A phenylalanine on one of the target's helices stood at the heart of the site, offering its aromatic ring to the binder amid leucine, methionine and other aromatic side chains, with charged residues towards the edges. The target was an HTH tetR-type domain-containing protein from Chloroflexota, possibly a single domain of it, and the binder was a helical minibinder of 84 residues. All structures were models, and the effects on binding were predicted from them rather than measured.

Target sequence: MPKVIEDMQIFQAVIKTIAERGYAGATTRQIAETAGVSEVTLFRKYGSKAELVKRTINSLVEQSEFKTATQYTGDIRADLLRVLKAYREGVIRNEHFFFVLFAELSRNPELADSFSQPLGLFQSIGQLLVRYQSDGVLKPENPLHSVASLLGPLIYFSMISRSSGDTSMPPVELDTHVLHFLKGRCQSVEQQRG

Starting binder sequence: SARMTLIALRFAKNVLNFSYMLLAGSEHMLEKEQASIKRNGGPNPEQRLREIAAALREIRAGKRRVERGMRAWRRAMRAFERAT

Predicted starting complex, target first:
């Protein structure tokens, strides 16, 4: 328990410092000061700034319940709604931190490994969709296209809102979005041949 | 207008950065899978390795296109800043 609390304090310091200074500008010294620990403690626990960032991102993914959200239950509407809710809550909460890191990835290639777990989540969503395709509930299609159709509107509106600074746009209605996604993809005699 | 141009530049930057993350992250994950198959095997390893190699070629080509877009974006942003 004390070690978990210390790790969470360190991860919050990473988020804050990187959001303020960028990845390159956020030194391990500054992170340590913000977290209230020594720089030696950071190196002993994590080994490098890149690994510290990776562990911070992994912690955010774990806190957002994405792993639980992608479990197959046999109720496709409930499963997809749960996935979308988890994505929106996680993305909105930490969007600035992630976009700061994205902006510096090309100049800091050691960061690529830090996104392994979040990208693995997209793979898990794809696997959930493929399972429903195998069950005959959904029409077959390329899993990347399925994931893009499911998450794309949320990602796109997030980028528009961030780019304009306009937070007055109505959010995507998740229940309606799931219904529309399913109408285009569910196997049904009535929906064959549009 | 200068305001509309700035919004468009910010949007383009966000799209380029997100696209780069998807490509670079996917490249890294596929490289890890490739190394694992070479060490440990897997189901239909020769077929999977061919699929990974093809995907990596396309991902790397995509990364180069995004990198060119990032350079074009930097030039556009500098021009905008000089004009304002």
């Amino acid at each position: 328990m004390p070690k978990v609390i210390e790790d969470m304090q360190i991860f919050q310091a990473v988020i804050k410092t990187i959001a303020e200074r960028g990845y390159a500008g956020a030194t391990t010294r500054q992170i340590a000061e913000t977290a209230g620990v020594s720089e030696v403690t950071l190196f002993r626990k994590y080994g490098s700034k890149a690994e510290l960032v990776k562990r911070t991102i992994n912690s955010l993914v774990e806190q957002s319940e994405f792993k639980t959200a992608t479990q197959y239950t046999g109720d496709i509407r409930a499963d997809l709604l749960r996935v979308l809710k988890a994505y929106r809550e996680g993305v909105i909460r930490n969007e600035h931190f992630f976009f700061v890191l994205f902006a510096e990835l090309s100049r800091n290639p050691e960061l690529a490994d830090s996104f392994s777990q979040p990208l693995g989540l997209f793979q898990s969503i794809g696997q959930l969709l493929v399972r429903y395709q195998s069950d005959g509930v959904l029409k077959p299609e390329n899993p990347l296209h399925s994931v893009a159709s499911l998450l794309g509107p949320l990602i796109y509106f997030s980028m528009i809102s961030r780019s304009s600074g306009d937070t007055s746009m109505p959010p995507v209605e998740l229940d309606t979005h799931v219904l529309h996604f399913l109408k285009g993809r569910c196997q049904s005699v009535e929906q064959q041949r549009g | 207008s200068a305001r509309m141009t700035l919004i468009a530049l910010r949007f383009a930057k966000n799209v380029l950065n997100f696209s780069y993350m998807l490509l670079a992250g996917s490249e890294h994950m596929l490289e890890k899978e490739q190394a694992s198959i070479k060490r440990n095997g897997g189901p239909n390893p020769e077929q999977r390795l061919r699929e990974i190699a093809a995907a990596l070629r396309e991902i790397r080509a995509g990364k180069r296109r995004v990198e060119r877009g990032m350079r074009a974006w930097r030039r556009a942003m500098r021009a905008f800043e000089r004009a304002t």

The binder's first helix lay along the site. Its Asn17, Phe18 and Met21 surrounded that phenylalanine, the target's Phe102, while Phe11 anchored one end and His28 and Lys32 met the target's Asp113 at the other. Each step was compared with the baseline, the best design up to that point. Changed residues always belong to the binder.

## Step 1: Met70

Changing Met70 to Lys was predicted to impair binding severely. This methionine, on the second helix, had only grazed the target's Ser106, yet with lysine the complex could not be modelled reliably. So slight a contact did not explain the loss, although a new positive charge may have been unwelcome near the target's Arg107.

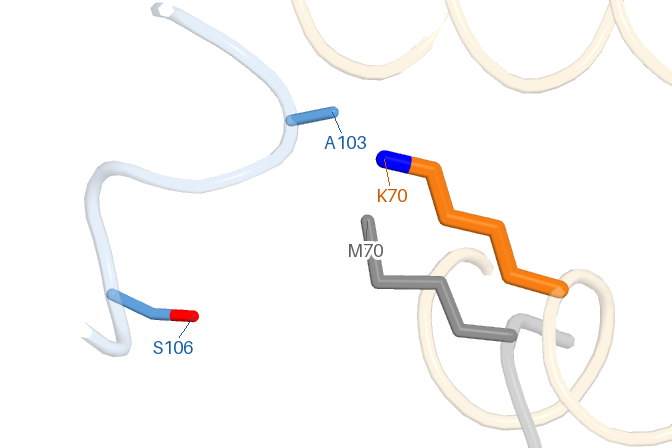
Met70 to Lys beside the target's Ala103 and Ser106, with the old side chain in gray, the new one in orange and target residues in blue. Only one of the repeated predictions is pictured each time, with dashes for its possible hydrogen bonds; the text goes by what most predictions agree on, which may be fewer bonds.

## Step 2: Trp73

With Trp73 changed to Gln, the design ranked far better and became the baseline. Neither side chain at this second-helix position made lasting contact with the target, although the binder's Val15 now rested against the target's Met159. Removing the bulky ring may have let the helices settle differently, but the contacts offered little explanation for so large a gain.

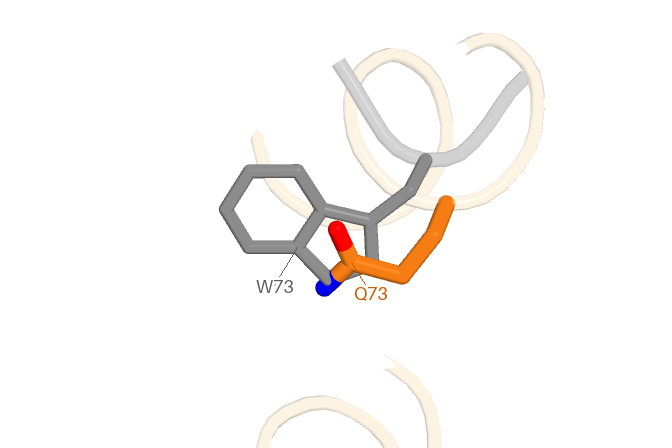
Trp73 to Gln, with no target residue near enough to be drawn.

## Step 3: Phe11

Phe11 to Gln was expected to reduce affinity. The ring had lain against the target's Tyr156, Met159 and Ile160, whereas glutamine retained only Ile160 and the backbone hydrogen bond to Ser163. Elsewhere, the binder's Ile7 lost the target's Ser163, and its Met29 gained Ser116. A polar amide was probably a poor cover for this hydrophobic patch.

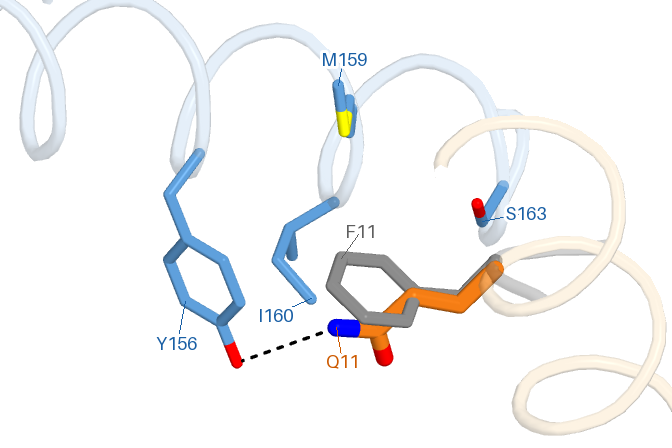
Phe11 to Gln among the target's Tyr156, Met159, Ile160 and Ser163.

## Step 4: Asn17

When Asn17 was changed to Ile, the modelled interface deteriorated sharply. Asparagine had fitted against the target's Phe102 and Ala103, but the variant had no dependable placement. Despite these nonpolar neighbours, the space may have been too tight for a side chain that branches close to the backbone.

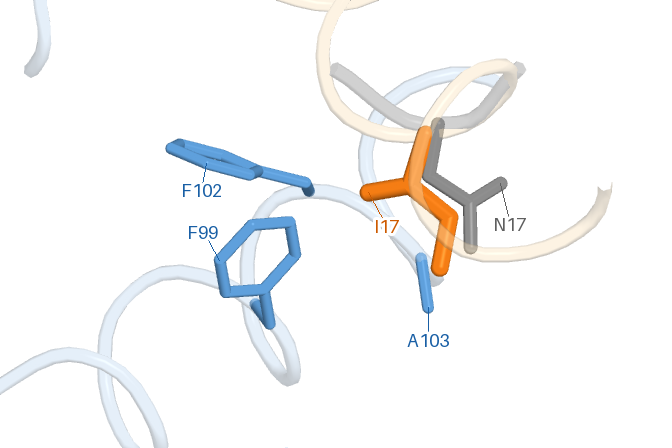
Asn17 to Ile, overlaid on the earlier design's pose, near the target's Phe99, Phe102 and Ala103.

## Step 5: Asn17

Asn17 to Asp was predicted to improve binding, and it joined Gln73 in the baseline. Aspartate has nearly the shape of asparagine and kept the same contacts with the target's Phe102 and Ala103, consistent with a preference for a compact residue here. No new salt bridge appeared, so the contacts left the benefit of the charge unexplained.

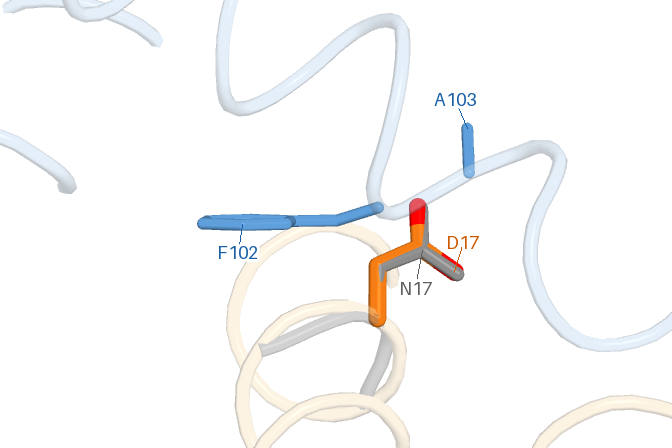
Asn17 to Asp against the target's Phe102 and Ala103.

## Step 6: Lys13 and His28

Lys13 to Gln together with His28 to Asp gave a design expected to be a much weaker binder. Position 13 lost only a marginal contact with the target's Ala103. Asp28 stayed against the target's Ala112 and Asp113, but histidine's hydrogen bond to Asp113 gave way to a close approach of negative charges. The binder's Met29 also reached the target's Ser116. Repulsion was the likeliest cause, though neither change was tested alone.

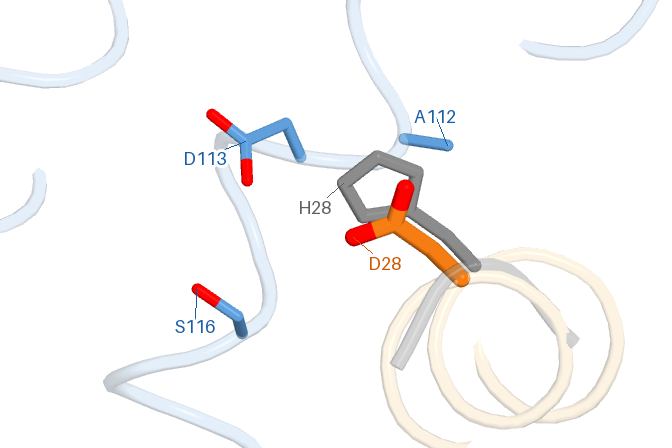
His28 to Asp near the target's Ala112, Asp113 and Ser116.

## Step 7: Phe11

Changing Phe11 to Tyr left predicted binding essentially unchanged, and the baseline kept phenylalanine. Tyrosine preserved the packing against the target's Tyr156, Met159 and Ile160, as well as the backbone hydrogen bond to Ser163. The patch apparently accepted either ring, with nothing to gain from the hydroxyl.

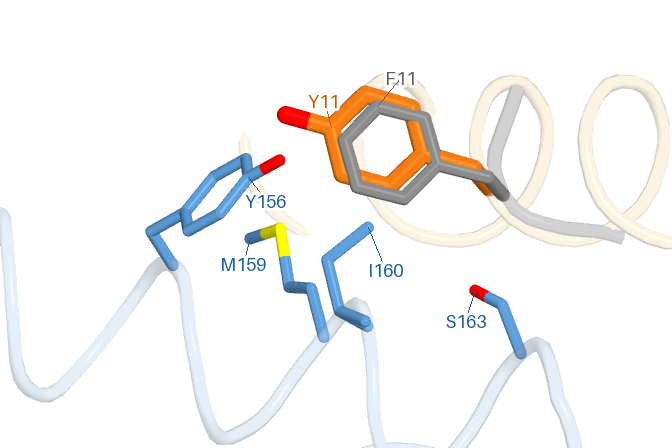
Phe11 to Tyr among the target's Tyr156, Met159, Ile160 and Ser163.

## Step 8: Phe11 and Phe18

The combination of Phe11 to Asn and Phe18 to Val ranked far worse. No convincing arrangement of the complex emerged. Phe11 had covered the patch around the target's Tyr156, and Phe18 had spanned the target's Phe102, Ile155 and Met159. Shrinking both removed much hydrophobic surface, but this step could not apportion the loss.

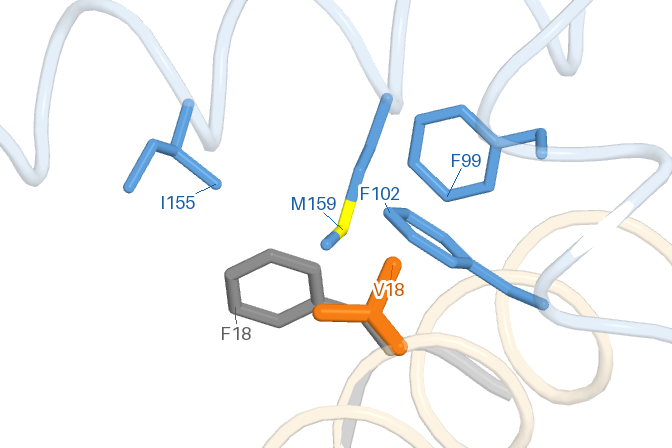
Phe18 to Val, placed on the earlier design's pose, with the target's Phe99, Phe102, Ile155 and Met159.

## Step 9: Phe18

On its own, Phe18 to Val was expected to reduce affinity greatly. The binder again lacked a reliable position on the target, so this change was sufficient for a loss like that of the preceding step. Valine, though hydrophobic, was presumably too short to bridge from the target's Phe102 to Ile155 and Met159.

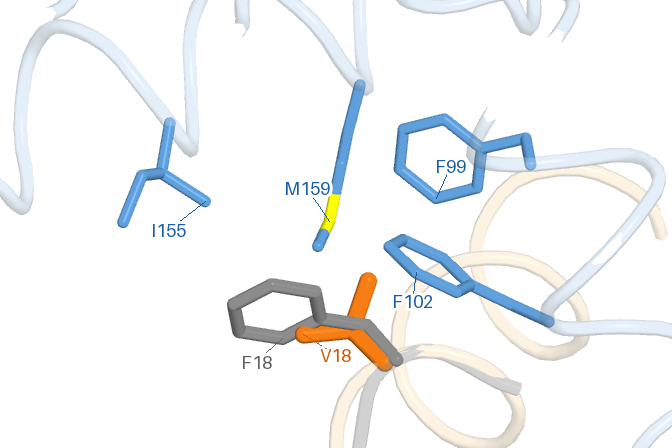
Phe18 to Val, superimposed on the earlier design's pose, facing the target's Phe99, Phe102, Ile155 and Met159.

## Step 10: Val15 and Phe18

The modelled interface deteriorated greatly with Val15 to Leu and Phe18 to Leu. Leu15 pressed against the target's Met159, which valine had only brushed in the baseline. Leu18, however, held only the target's Phe102 and no longer reached Ile155 or Met159. Taken with the valine result, this suggested that position 18 needed the reach of a ring, although Leu15 may have contributed to the decline.

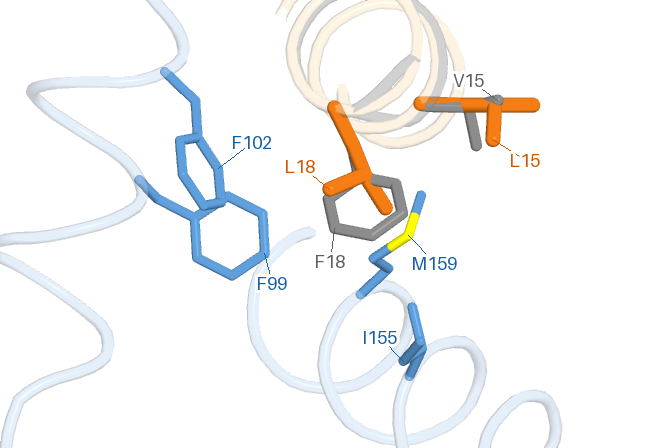
Val15 to Leu and Phe18 to Leu near the target's Phe99, Phe102, Ile155 and Met159.

## Step 11: Phe11 and Tyr20

Phe11 to Met, paired with Tyr20 to Ser, was predicted to impair binding heavily. The variant could not be placed with confidence. Tyr20 had lain over the target's Leu105 and Ser106, a surface that serine could hardly cover, and methionine offered a flexible chain in place of the ring beside the target's Tyr156. Either change, or both, could have been responsible.

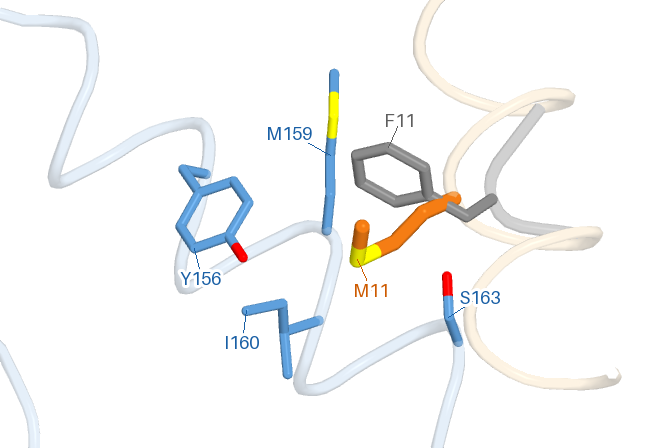
Phe11 to Met with the target's Tyr156, Met159, Ile160 and Ser163.

## Step 12: Asn14

The design carrying Asn14 to Tyr was expected to be a weaker binder. Asparagine had touched the target's Phe99 and formed a hydrogen bond with Ser163. Tyrosine spread across Phe99, Met159, Arg162 and Ser163 but gave up that bond. The broader contact did not compensate, perhaps because this partly polar spot suited a small side chain with a well-placed polar partner.

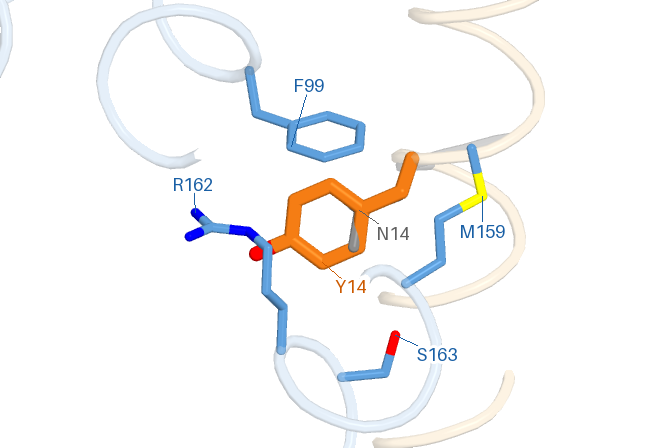
Asn14 to Tyr among the target's Phe99, Met159, Arg162 and Ser163.

## Step 13: Asn14 and Met21

Together, Asn14 to Asp and Met21 to Phe were expected to enhance affinity, and both entered the baseline. Asp14 kept the target's Phe99, added Met159 and exchanged the hydrogen bond to Ser163 for a salt bridge with Arg162. Phe21 retained methionine's contacts with the target's Phe102, Leu105, Phe115 and Leu119 and extended to Phe122. The binder's Phe11 meanwhile lost its backbone hydrogen bond to Ser163. Charge pairing and a fuller hydrophobic pocket were both plausible sources of the gain, and their effects were not separated.

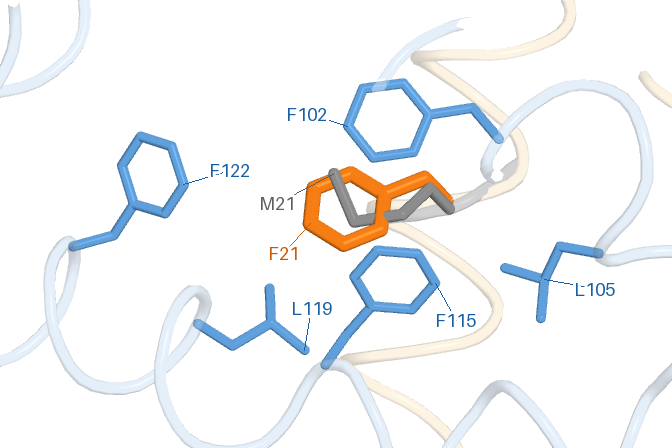
Met21 to Phe amid the target's Phe102, Leu105, Phe115, Leu119 and Phe122.

## Step 14: Phe11 and Arg74

With Phe11 to Leu and Arg74 to Ile, the design ranked about level with the baseline, and neither change was kept. Leucine maintained contact with the target's Tyr156 and Met159 but lost Ile160. On the second helix, Ile74 made no sustained target contact and removed a positive charge from beside the target's Arg107. A loss of packing may have offset relief from repulsion, or both changes may have mattered little.

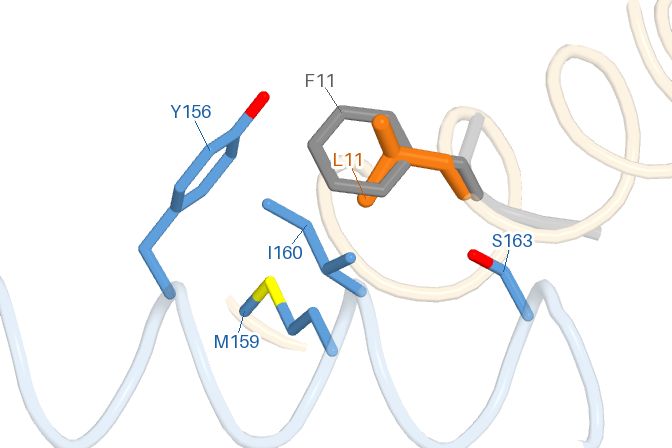
Phe11 to Leu beside the target's Tyr156, Met159, Ile160 and Ser163.

## Step 15: Phe21 and His28

Phe21 to Tyr combined with His28 to Ile ranked much worse. Tyr21 kept the target's Phe102, Phe115 and Phe122 but lost Leu105 and Leu119, while the binder's Leu22 came against Phe122. Ile28 touched only the target's Ala112, forfeiting both the packing and the hydrogen bond with Asp113. A hydroxyl may have sat poorly in the nonpolar pocket, and isoleucine could not serve as a donor, but the cost of each remained unresolved.

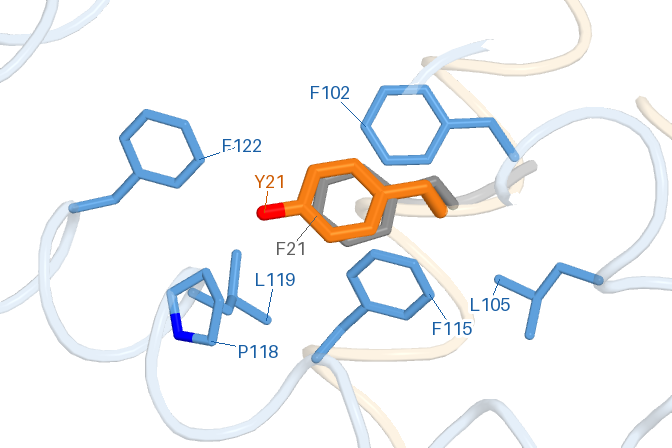
Phe21 to Tyr with the target's Phe102, Leu105, Phe115, Pro118, Leu119 and Phe122.

## The resulting design

The best design was the baseline set in step 13, carrying Asn14 to Asp, Asn17 to Asp, Met21 to Phe and Trp73 to Gln. It ranked far better than the starting design, and its interface was modelled with confidence.

Final binder sequence: SARMTLIALRFAKDVLDFSYFLLAGSEHMLEKEQASIKRNGGPNPEQRLREIAAALREIRAGKRRVERGMRAQRRAMRAFERAT

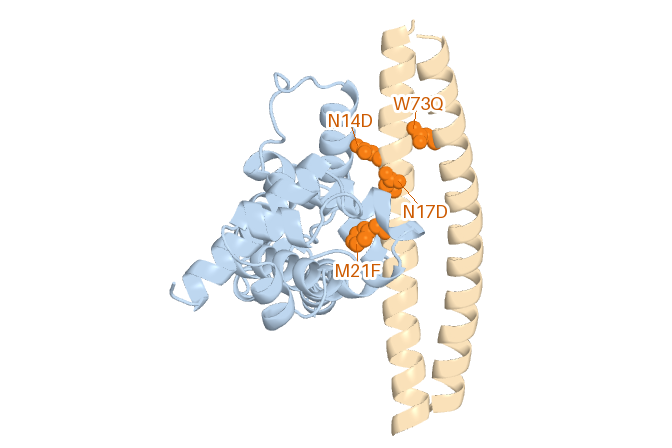
The whole final complex, with the target in pale blue, the binder in pale orange and side chains that differ from the start as orange spheres.

The predictions favored a helix presenting large hydrophobic side chains to the centre of the site. Phenylalanine at binder position 18, spanning the target's Phe102, Ile155 and Met159, had the clearest support. Position 11 accepted phenylalanine or tyrosine, and possibly leucine, against the Tyr156 patch. Phe21 in the pocket reaching to the target's Phe122 and Tyr20 over Leu105 also carried the interface, though the evidence for both came from paired changes.

Around this core, the models favored compact polar residues: aspartate at position 17 and, less certainly, aspartate at 14 facing the target's Arg162 and histidine at 28 bonded to Asp113. On the second helix, they preferred methionine to lysine at 70 and glutamine to tryptophan at 73. They argued against a smaller side chain at 18, glutamine at 11, tyrosine at 14, isoleucine at 17 and, probably, a negative charge beside the target's Asp113.